# Nanobody substitutions on the sheet face of an SRPBCC protein

The surface covered by this nanobody is mostly β-sheet, where charged and polar side chains lie among small hydrophobic patches. It belongs to an SRPBCC family protein from an unclassified Nitrosopumilus, and the sequence may represent just one domain. Every structure and binding outcome here is computed, and none is measured.

Target sequence: MPRFTVSHAINAKREDVFAAFSDYARYPELAPDYFESVRTRSSRDSVSVTEERIRIGGRSMLITAKHVVRDWLHGIYFVGGDAKGSSIEMSFSERGGMTQIEMSVNLKIMMLRSGAARRDCLRALQLLSGQSSFSL

Starting nanobody: QVQLQESGGGLVQAGGSLRLSCAASGSTDSIVLMGWYRQAPGKEREQVAGIFSLGFTYYADSVKGRFTISRDNDTVYLQMNSLKPEDTAVYYCAALVVTSDASDLATYYWGQGTQVTVSS

Structure prediction before any mutation:
């Protein structure tokens, strides 16, 4: 059951990076190898419920997730479907005029190799960060 | 359900320190974020510090370097150093609960608050 942390630095204001990562409906456009679809079911305040088709470590999954987005933090909690009980948490901090993104991952997936999952999460993070650097 | 019990507030002179505690009880396994908010008279409640379930922390700019949030199991602490009169407020513990029920969004639970007063 993979548990790991990855990080990435991006030359952009934290405000802009955080806002871009908060727009998870665009993840399939930015990182289609990892996010096939994201549909928002409901949203109130800083919490949303989504239905998503995702791929991590070669495993395609249909999940129901709750996104908590606030205070430079973005949590994704797998509340239904595949890998229920998994969590992904991201922290956005300022470092030397750049934005540091740290991602902690806890996946409840039997027989998934950590290295593959970690590599895919890092690649997804880099792809989403590339869009954040300002393609509009 | 989650119940939150705060302690550690009081009166302190500027430059002093206080340590707030918040003990969570009940269905605590679904808590994803715990933290501290404060409300001064005539002002809106604002977040002071928070800690995610996997350990990431957040601090308001006004308290960075002076306040430290930490967690031990279901108890969250706020160490407040170098206190200033503008830190005077009622401090509330909060917990954000995310359940497995997809038809239910997230729920905040709140403590009753503890007064912190910083005199000149």
């Amino acid at each position: 059951m993979p548990r790991f942390t990855v990080s990435h630095a991006i030359n952009a204001k934290r405000e802009d990076v955080f806002a871009a990562f908060s727009d998870y409906a665009r993840y399939p456009e930015l990182a289609p190898d990892y996010f096939e679809s994201v549909r928002t079911r409901s949203s109130r305040d800083s919490v949303s419920v989504t239905e998503e088709r995702i791929r991590i470590g070669g495993r395609s999954m249909l999940i129901t997730a709750k996104h908590v987005v606030r205070d430079w933090l973005h949590g994704i909690y797998f509340v239904g479907g595949d890998a229920k009980g998994s969590s992904i948490e991201m922290s956005f901090s300022e470092r030397g005029g750049m934005t540091q993104i740290e991602m902690s991952v806890n996946l409840k997936i039997m027989m998934l190799r950590s290295g593959a999952a970690r590599r895919d999460c890092l690649r997804a993070l880099q792809l989403l960060s590339g869009q954040s650097s300002f393609s509009l | 359900q989650v119940q939150l019990q705060e302690s550690g507030g009081g009166l302190v002179q500027a430059g002093g320190s206080l340590r707030l505690s918040c003990a969570a009880s009940g269905s605590t396994d679904s808590i994803v974020l715990m933290g501290w908010y404060r409300q001064a008279p005539g002002k809106e409640r604002e977040q002071v510090a928070g800690i995610f379930s996997l350990g990431f922390t957040y601090y308001a700019d006004s308290v960075k370097g002076r306040f430290t949030i930490s967690r031990d199991n279901d108890t969250v602490y706020l160490q407040m150093n170098s206190l200033k009169p503008e830190d005077t407020a009622v401090y509330y513990c909060a917990a954000l609960v995310v359940t497995s029920d997809a038809s239910d969004l997230a729920t905040y639970y709140w403590g009753q608050g503890t007064q912190v007063t910083v005199s000149s």

Residues are numbered sequentially along each chain, without an antibody numbering scheme. At the start, the binder's CDR2 lies around target L73, E89 and S104, while CDR3 covers target V47, K66, V68 and R70. CDR1 touches target Y77, and the framework forms hydrogen bonds to target R70 and D71. Every substitution is in the binder, and each mutant is compared with the baseline, the best design up to that point.

## 1. L105G

L105G greatly reduces predicted binding. The CDR3 leucine rests against target R44 and V47, whereas glycine only grazes target V47 and K66. Binder V98 also loses touch with target Y77. Removing the side chain probably costs both hydrophobic contact and loop stability, so leucine stays.

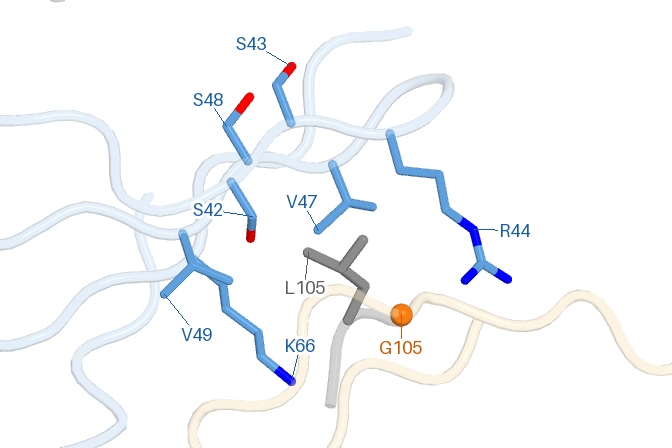
L105G near target R44, V47 and K66, with the old side chain in gray, the new in orange and target residues in blue. These views use one predicted model apiece and draw its polar contacts as dashes; the text goes by what most predictions agree on, which may be fewer bonds.

## 2. F52H

With F52H, the nanobody is far less likely to bind, by the model. The CDR2 phenylalanine covers target L73, H74, G75 and E89. The mutant cannot be placed reliably, so its contacts are unknown, but a smaller, polar ring may be a poor partner for target L73.

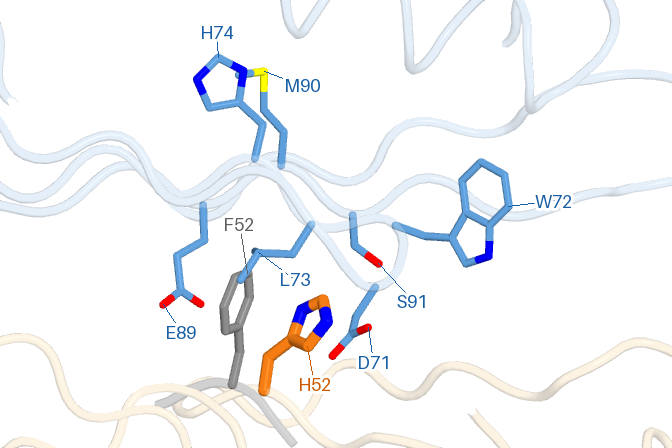
F52H with target L73, H74 and E89.

## 3. F56Y

F56Y causes predicted affinity to decrease sharply. In CDR2, F56 lies across target E89, S91 and E102 through S104. Again no trustworthy binding arrangement emerges. Tyrosine adds only a hydroxyl, which suggests that the site cannot accommodate a longer side chain.

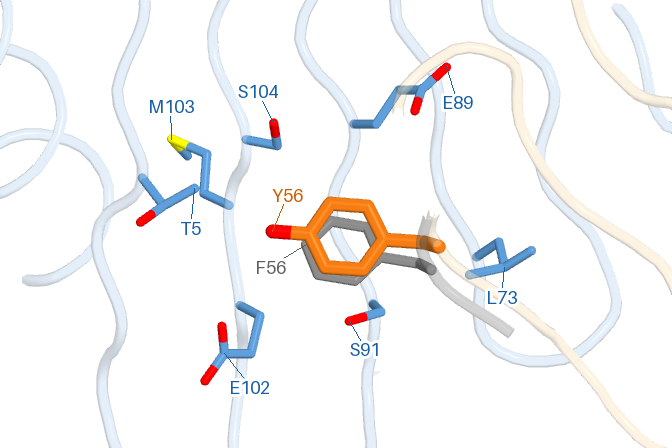
F56Y with target E89, S91, E102 and S104.

## 4. Y108E

The predicted effect of Y108E is positive. The CDR3 tyrosine leans on target R70 and hydrogen-bonds to it, while glutamate forms a salt bridge with the same arginine. Binder L105 also gains contact with target S42 and S43 and a backbone hydrogen bond to target K66. Charge pairing could help, as could a better-seated loop. Y108E joins the baseline.

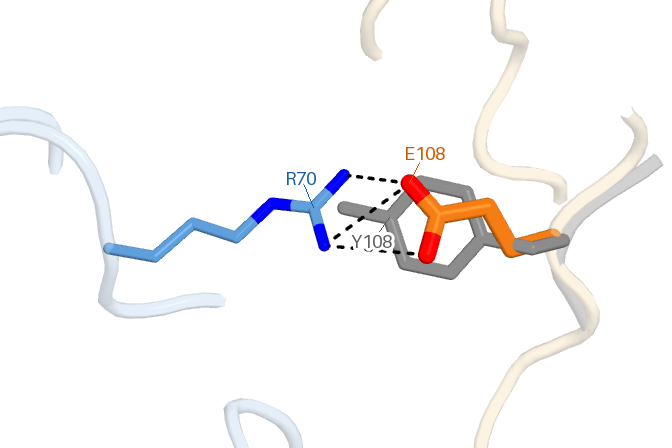
Y108E beside target R70.

## 5. A102W

The A102W mutant is expected to be a weaker binder. This CDR3 alanine sits at the fringe of target R41, V49, T64 and K66. Tryptophan makes firmer contact with R41, as aromatic rings often do with arginine, but binder L105 loses target S48. The added bulk may disturb the loop, and alanine is retained.

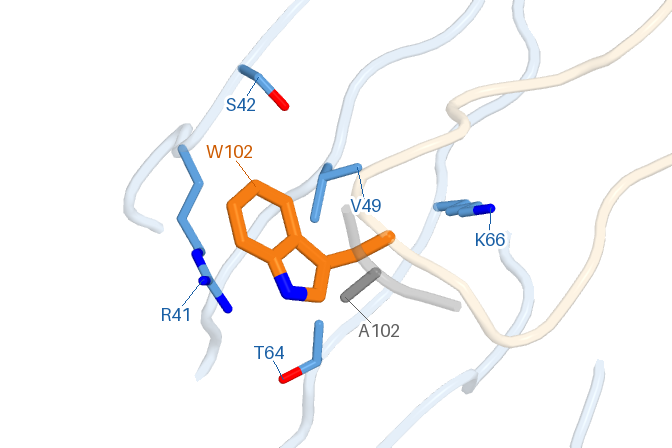
A102W near target R41, V49, T64 and K66.

## 6. L33V+F56N

Predicted binding is improved by L33V+F56N. In CDR1, position 33 is only marginally in contact with target L73 before and after. At position 56, asparagine gives up the ring's broad coverage but hydrogen-bonds to target S91 and S104, a natural match between an amide and serine hydroxyls. Binder F52 shifts from target H74, G75 and E89 toward S91, and binder L54 reaches target V105.

The new hydrogen bonds are a plausible explanation, although neither substitution is tested alone. Both enter the baseline.

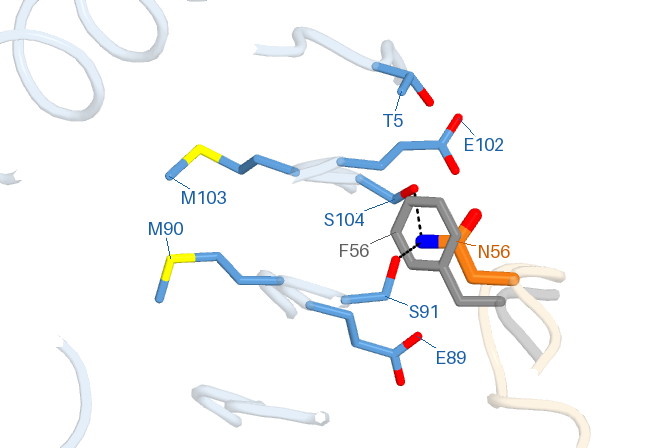
F56N with target E89, S91 and S104.

## 7. V32L+D101Q

For V32L+D101Q, the predicted effect is strongly negative. CDR1 residue 32 still touches target Y77, and CDR3 residue 101 keeps its backbone hydrogen bond to target K66. Binder V98, however, loses Y77, and the CDR2 contacts shift. The larger leucine may crowd the tyrosine, or the loss of negative charge near the lysine may matter. The pair cannot separate these possibilities and is discarded.

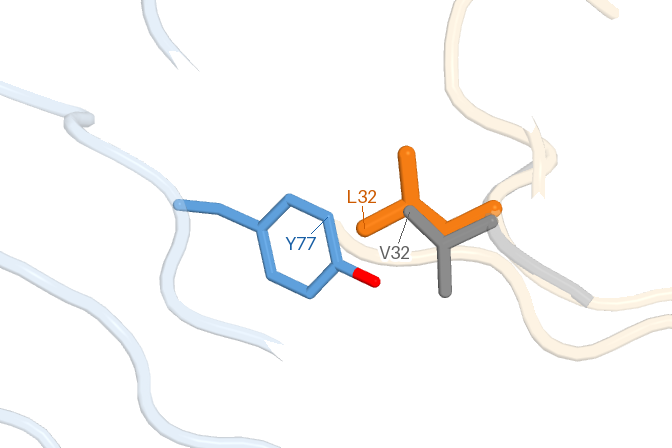
V32L beside target Y77.

## 8. Y58F+D101G

Y58F+D101G makes the nanobody less likely to bind, by the model. In CDR2, Y58 both contacts and hydrogen-bonds to target W72. Phenylalanine, lacking the hydroxyl, lies against target L73 instead. Glycine at 101 preserves the backbone bond to target K66 but removes a charge and adds flexibility. Either change could be responsible, and neither is kept.

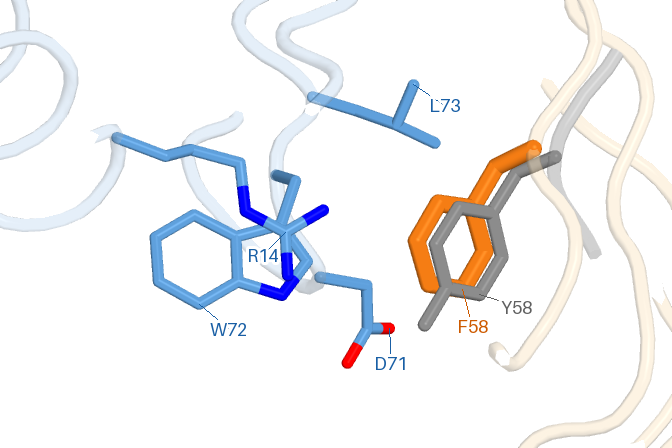
Y58F with target W72 and L73.

## 9. L54Y+L105Y

Predicted affinity decreases steeply with L54Y+L105Y. In CDR2, L54 sits against target E89 and S104 through N106, with its backbone bonded to E89. Tyrosine turns toward target R3 and N106, hydrogen-bonding to the latter, and both it and binder S53 lose their bonds to E89.

In CDR3, Y105 gains a hydrogen bond to target S42 but gives up target S48, V49 and the backbone bond to K66. The new polar contacts apparently fail to compensate for the lost backbone bonds, so both leucines remain.

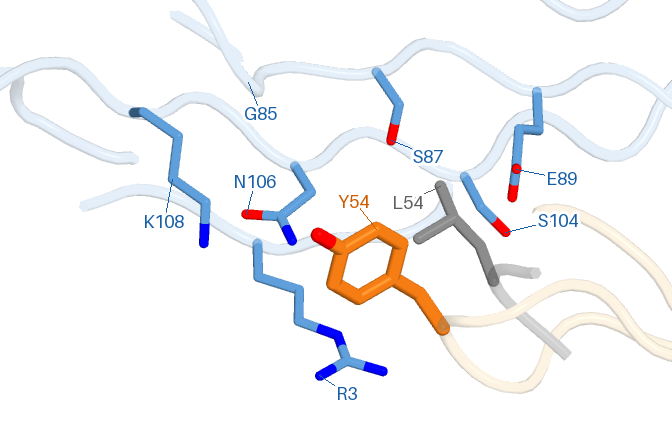
L54Y with target R3, E89, S104 and N106.

## 10. L54F

L54F alone is expected to give a much weaker binder. Phenylalanine still touches target E89 and S104 but loses V105 and N106. The backbone bonds from binder residues 53 and 54 to target E89 disappear, as does the bond from binder N56 to target S91. Although binder D61 gains a salt bridge with target R14, the ring seems too bulky to let CDR2 lie close to the sheet.

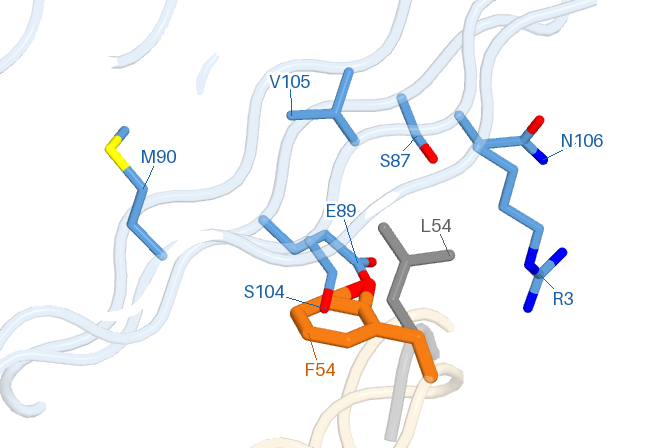
L54F with target E89, S104, V105 and N106.

## 11. V98M

V98M markedly reduces predicted binding. The CDR3 valine contacts target K66 and Y77, and methionine keeps these while adding target V68. Elsewhere, framework Y37 loses its hydrogen bond to target R70. The contacts do not readily explain so large a drop, though methionine's flexibility may carry a cost. The baseline stands.

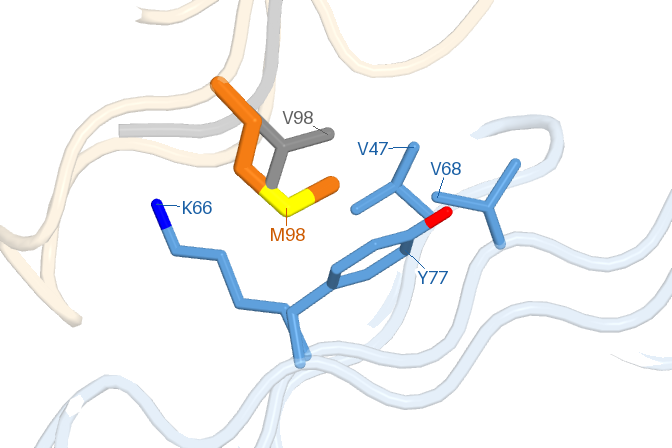
V98M with target K66, V68 and Y77.

## 12. V98L

With V98L, predicted affinity increases. Leucine reaches target K66, V68 and Y77, just as methionine does, so the difference probably lies in shape: a branched, less flexible side chain may fill this patch better. Binder F52, L54 and N56 gain contact with target D71, S87 and L73, respectively, while the framework loosens its hold on D71. V98L is carried forward.

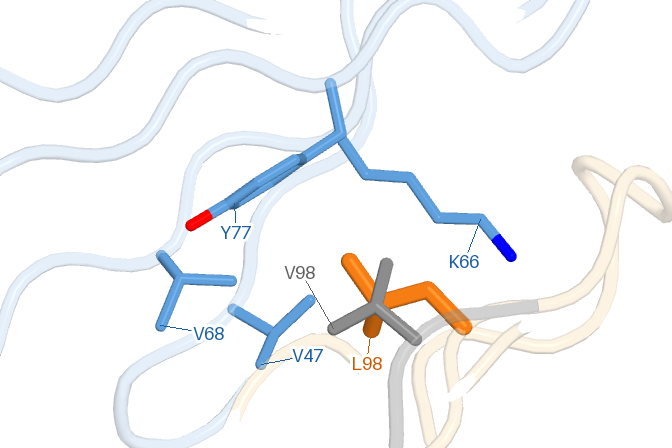
V98L with target K66, V68 and Y77.

## 13. L98Y

The predicted effect of L98Y is large and negative. Tyrosine retains target K66 and Y77 but trades V68 for V79, while binder N56 loses target L73 and E89. The ring probably overshoots the space that leucine fills. Leucine therefore stays.

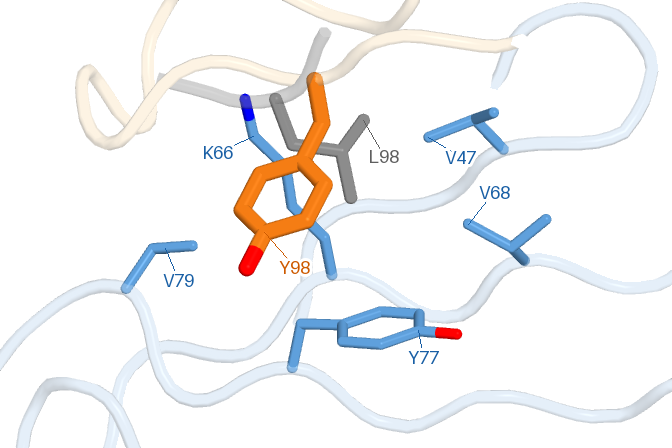
L98Y with target K66, V68, Y77 and V79.

## 14. S53D+L54I

By the model, S53D+L54I is much less likely to bind. Both CDR2 positions keep their backbone bonds to target E89. Aspartate, however, loses the serine's side-chain hydrogen bond and puts a negative charge beside that glutamate. Isoleucine, branched nearer the backbone, no longer reaches target V105. Charge repulsion is a reasonable suspect, but the two effects are not separated. Neither substitution is kept.

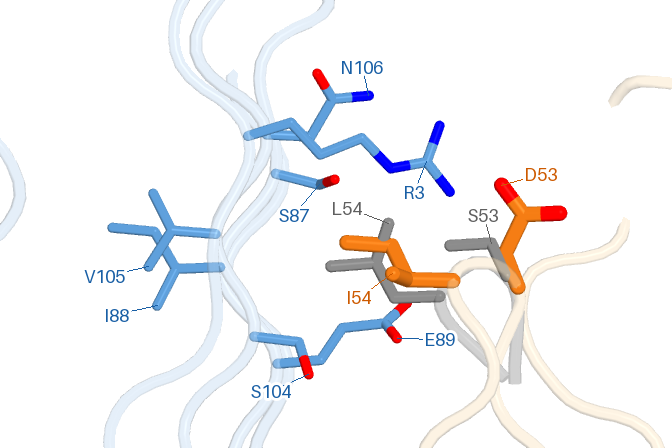
S53D+L54I with target S87, E89, S104 and V105.

## 15. L96E

L96E is expected to be a far weaker binder. The CDR3 leucine covers target V68, whereas glutamate leaves it to form a salt bridge with target R70. Binder N56 also loses target L73 and E89. A charge pair seems a poor exchange for hydrophobic contact here, perhaps because a partly buried carboxylate must shed its water. The baseline keeps leucine.

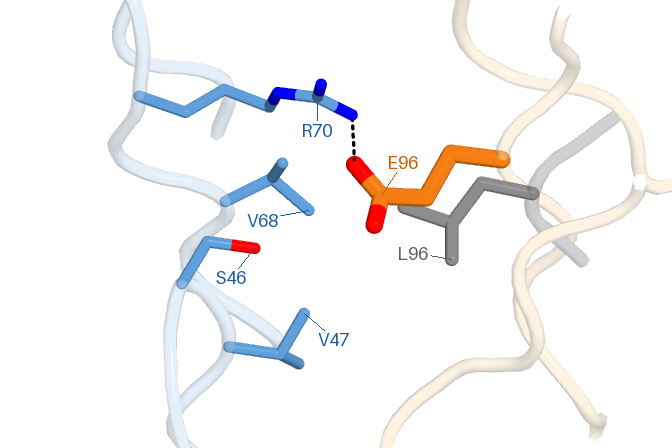
L96E with target V68 and R70.

## 16. V32F+F52L

Predicted binding is reduced by V32F+F52L. Phenylalanine at 32 finds no consistent partner, and binder I31 takes over the contact with target Y77. Leucine at 52 keeps target L73 but exchanges D71 for E89. Either a poorly fitting ring in CDR1 or a missing one in CDR2 could account for the decline, and the pair is set aside.

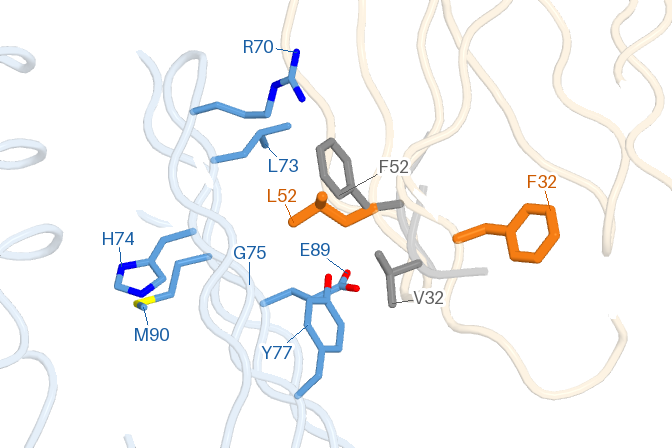
V32F+F52L with target L73, Y77 and E89.

## 17. E108Q

E108Q leaves predicted binding essentially unchanged. In the current baseline, E108 only brushes target R70, and neutral glutamine does the same. The salt bridge seen in mutant 4 thus appears dispensable in this setting, and that earlier gain may owe more to removing the tyrosine ring. Glutamate is retained.

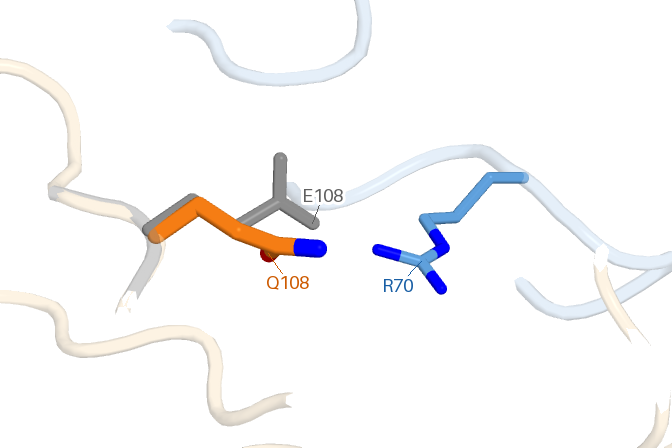
E108Q beside target R70.

## What the target favors

The best design is mutant 12, which carries L33V+F56N+V98L+Y108E. Its interface is modelled with confidence, and it is expected to be a much stronger binder than the starting nanobody.

Final nanobody: QVQLQESGGGLVQAGGSLRLSCAASGSTDSIVVMGWYRQAPGKEREQVAGIFSLGNTYYADSVKGRFTISRDNDTVYLQMNSLKPEDTAVYYCAALVLTSDASDLATEYWGQGTQVTVSS

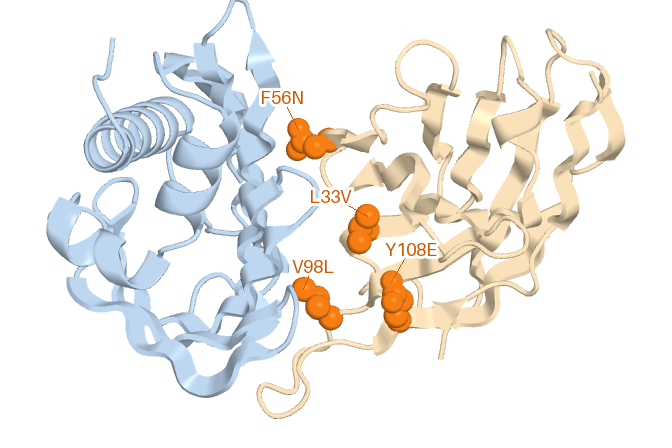
The final complex, with the target in pale blue, the binder in pale orange and side chains that differ from the start as orange spheres.

In CDR2, the predictions favor a close fit around target E89, with serine at binder position 53 and leucine at 54 both bonding to it through the backbone. Asparagine at 56, introduced together with V33, suits target S91 and S104. Phenylalanine at 52 covers target L73, and tyrosine at 58 meets target W72. The framework adds hydrogen bonds from Y37 and Q47 to target R70 and D71.

In CDR3, the predictions favor leucines: at 96 against target V68, at 98 between target K66, V68 and Y77, and at 105 over target R44 and V47. The backbone of binder residues 99, 101, 104 and 105 holds target K66, while V32 in CDR1 also touches target Y77. Position 108 accepts glutamate or glutamine about equally.

The changes to avoid, by the model, are aromatic rings at 54, 98 or 102, histidine at 52, tyrosine at 56, methionine at 98, glutamate at 96 and glycine at 105. Larger residues at 32, aspartate at 53 and loss of D101 are also suspect, though they appear only in double mutants. Overall, this surface seems to reward medium-sized side chains that fit while preserving the backbone hydrogen bonds.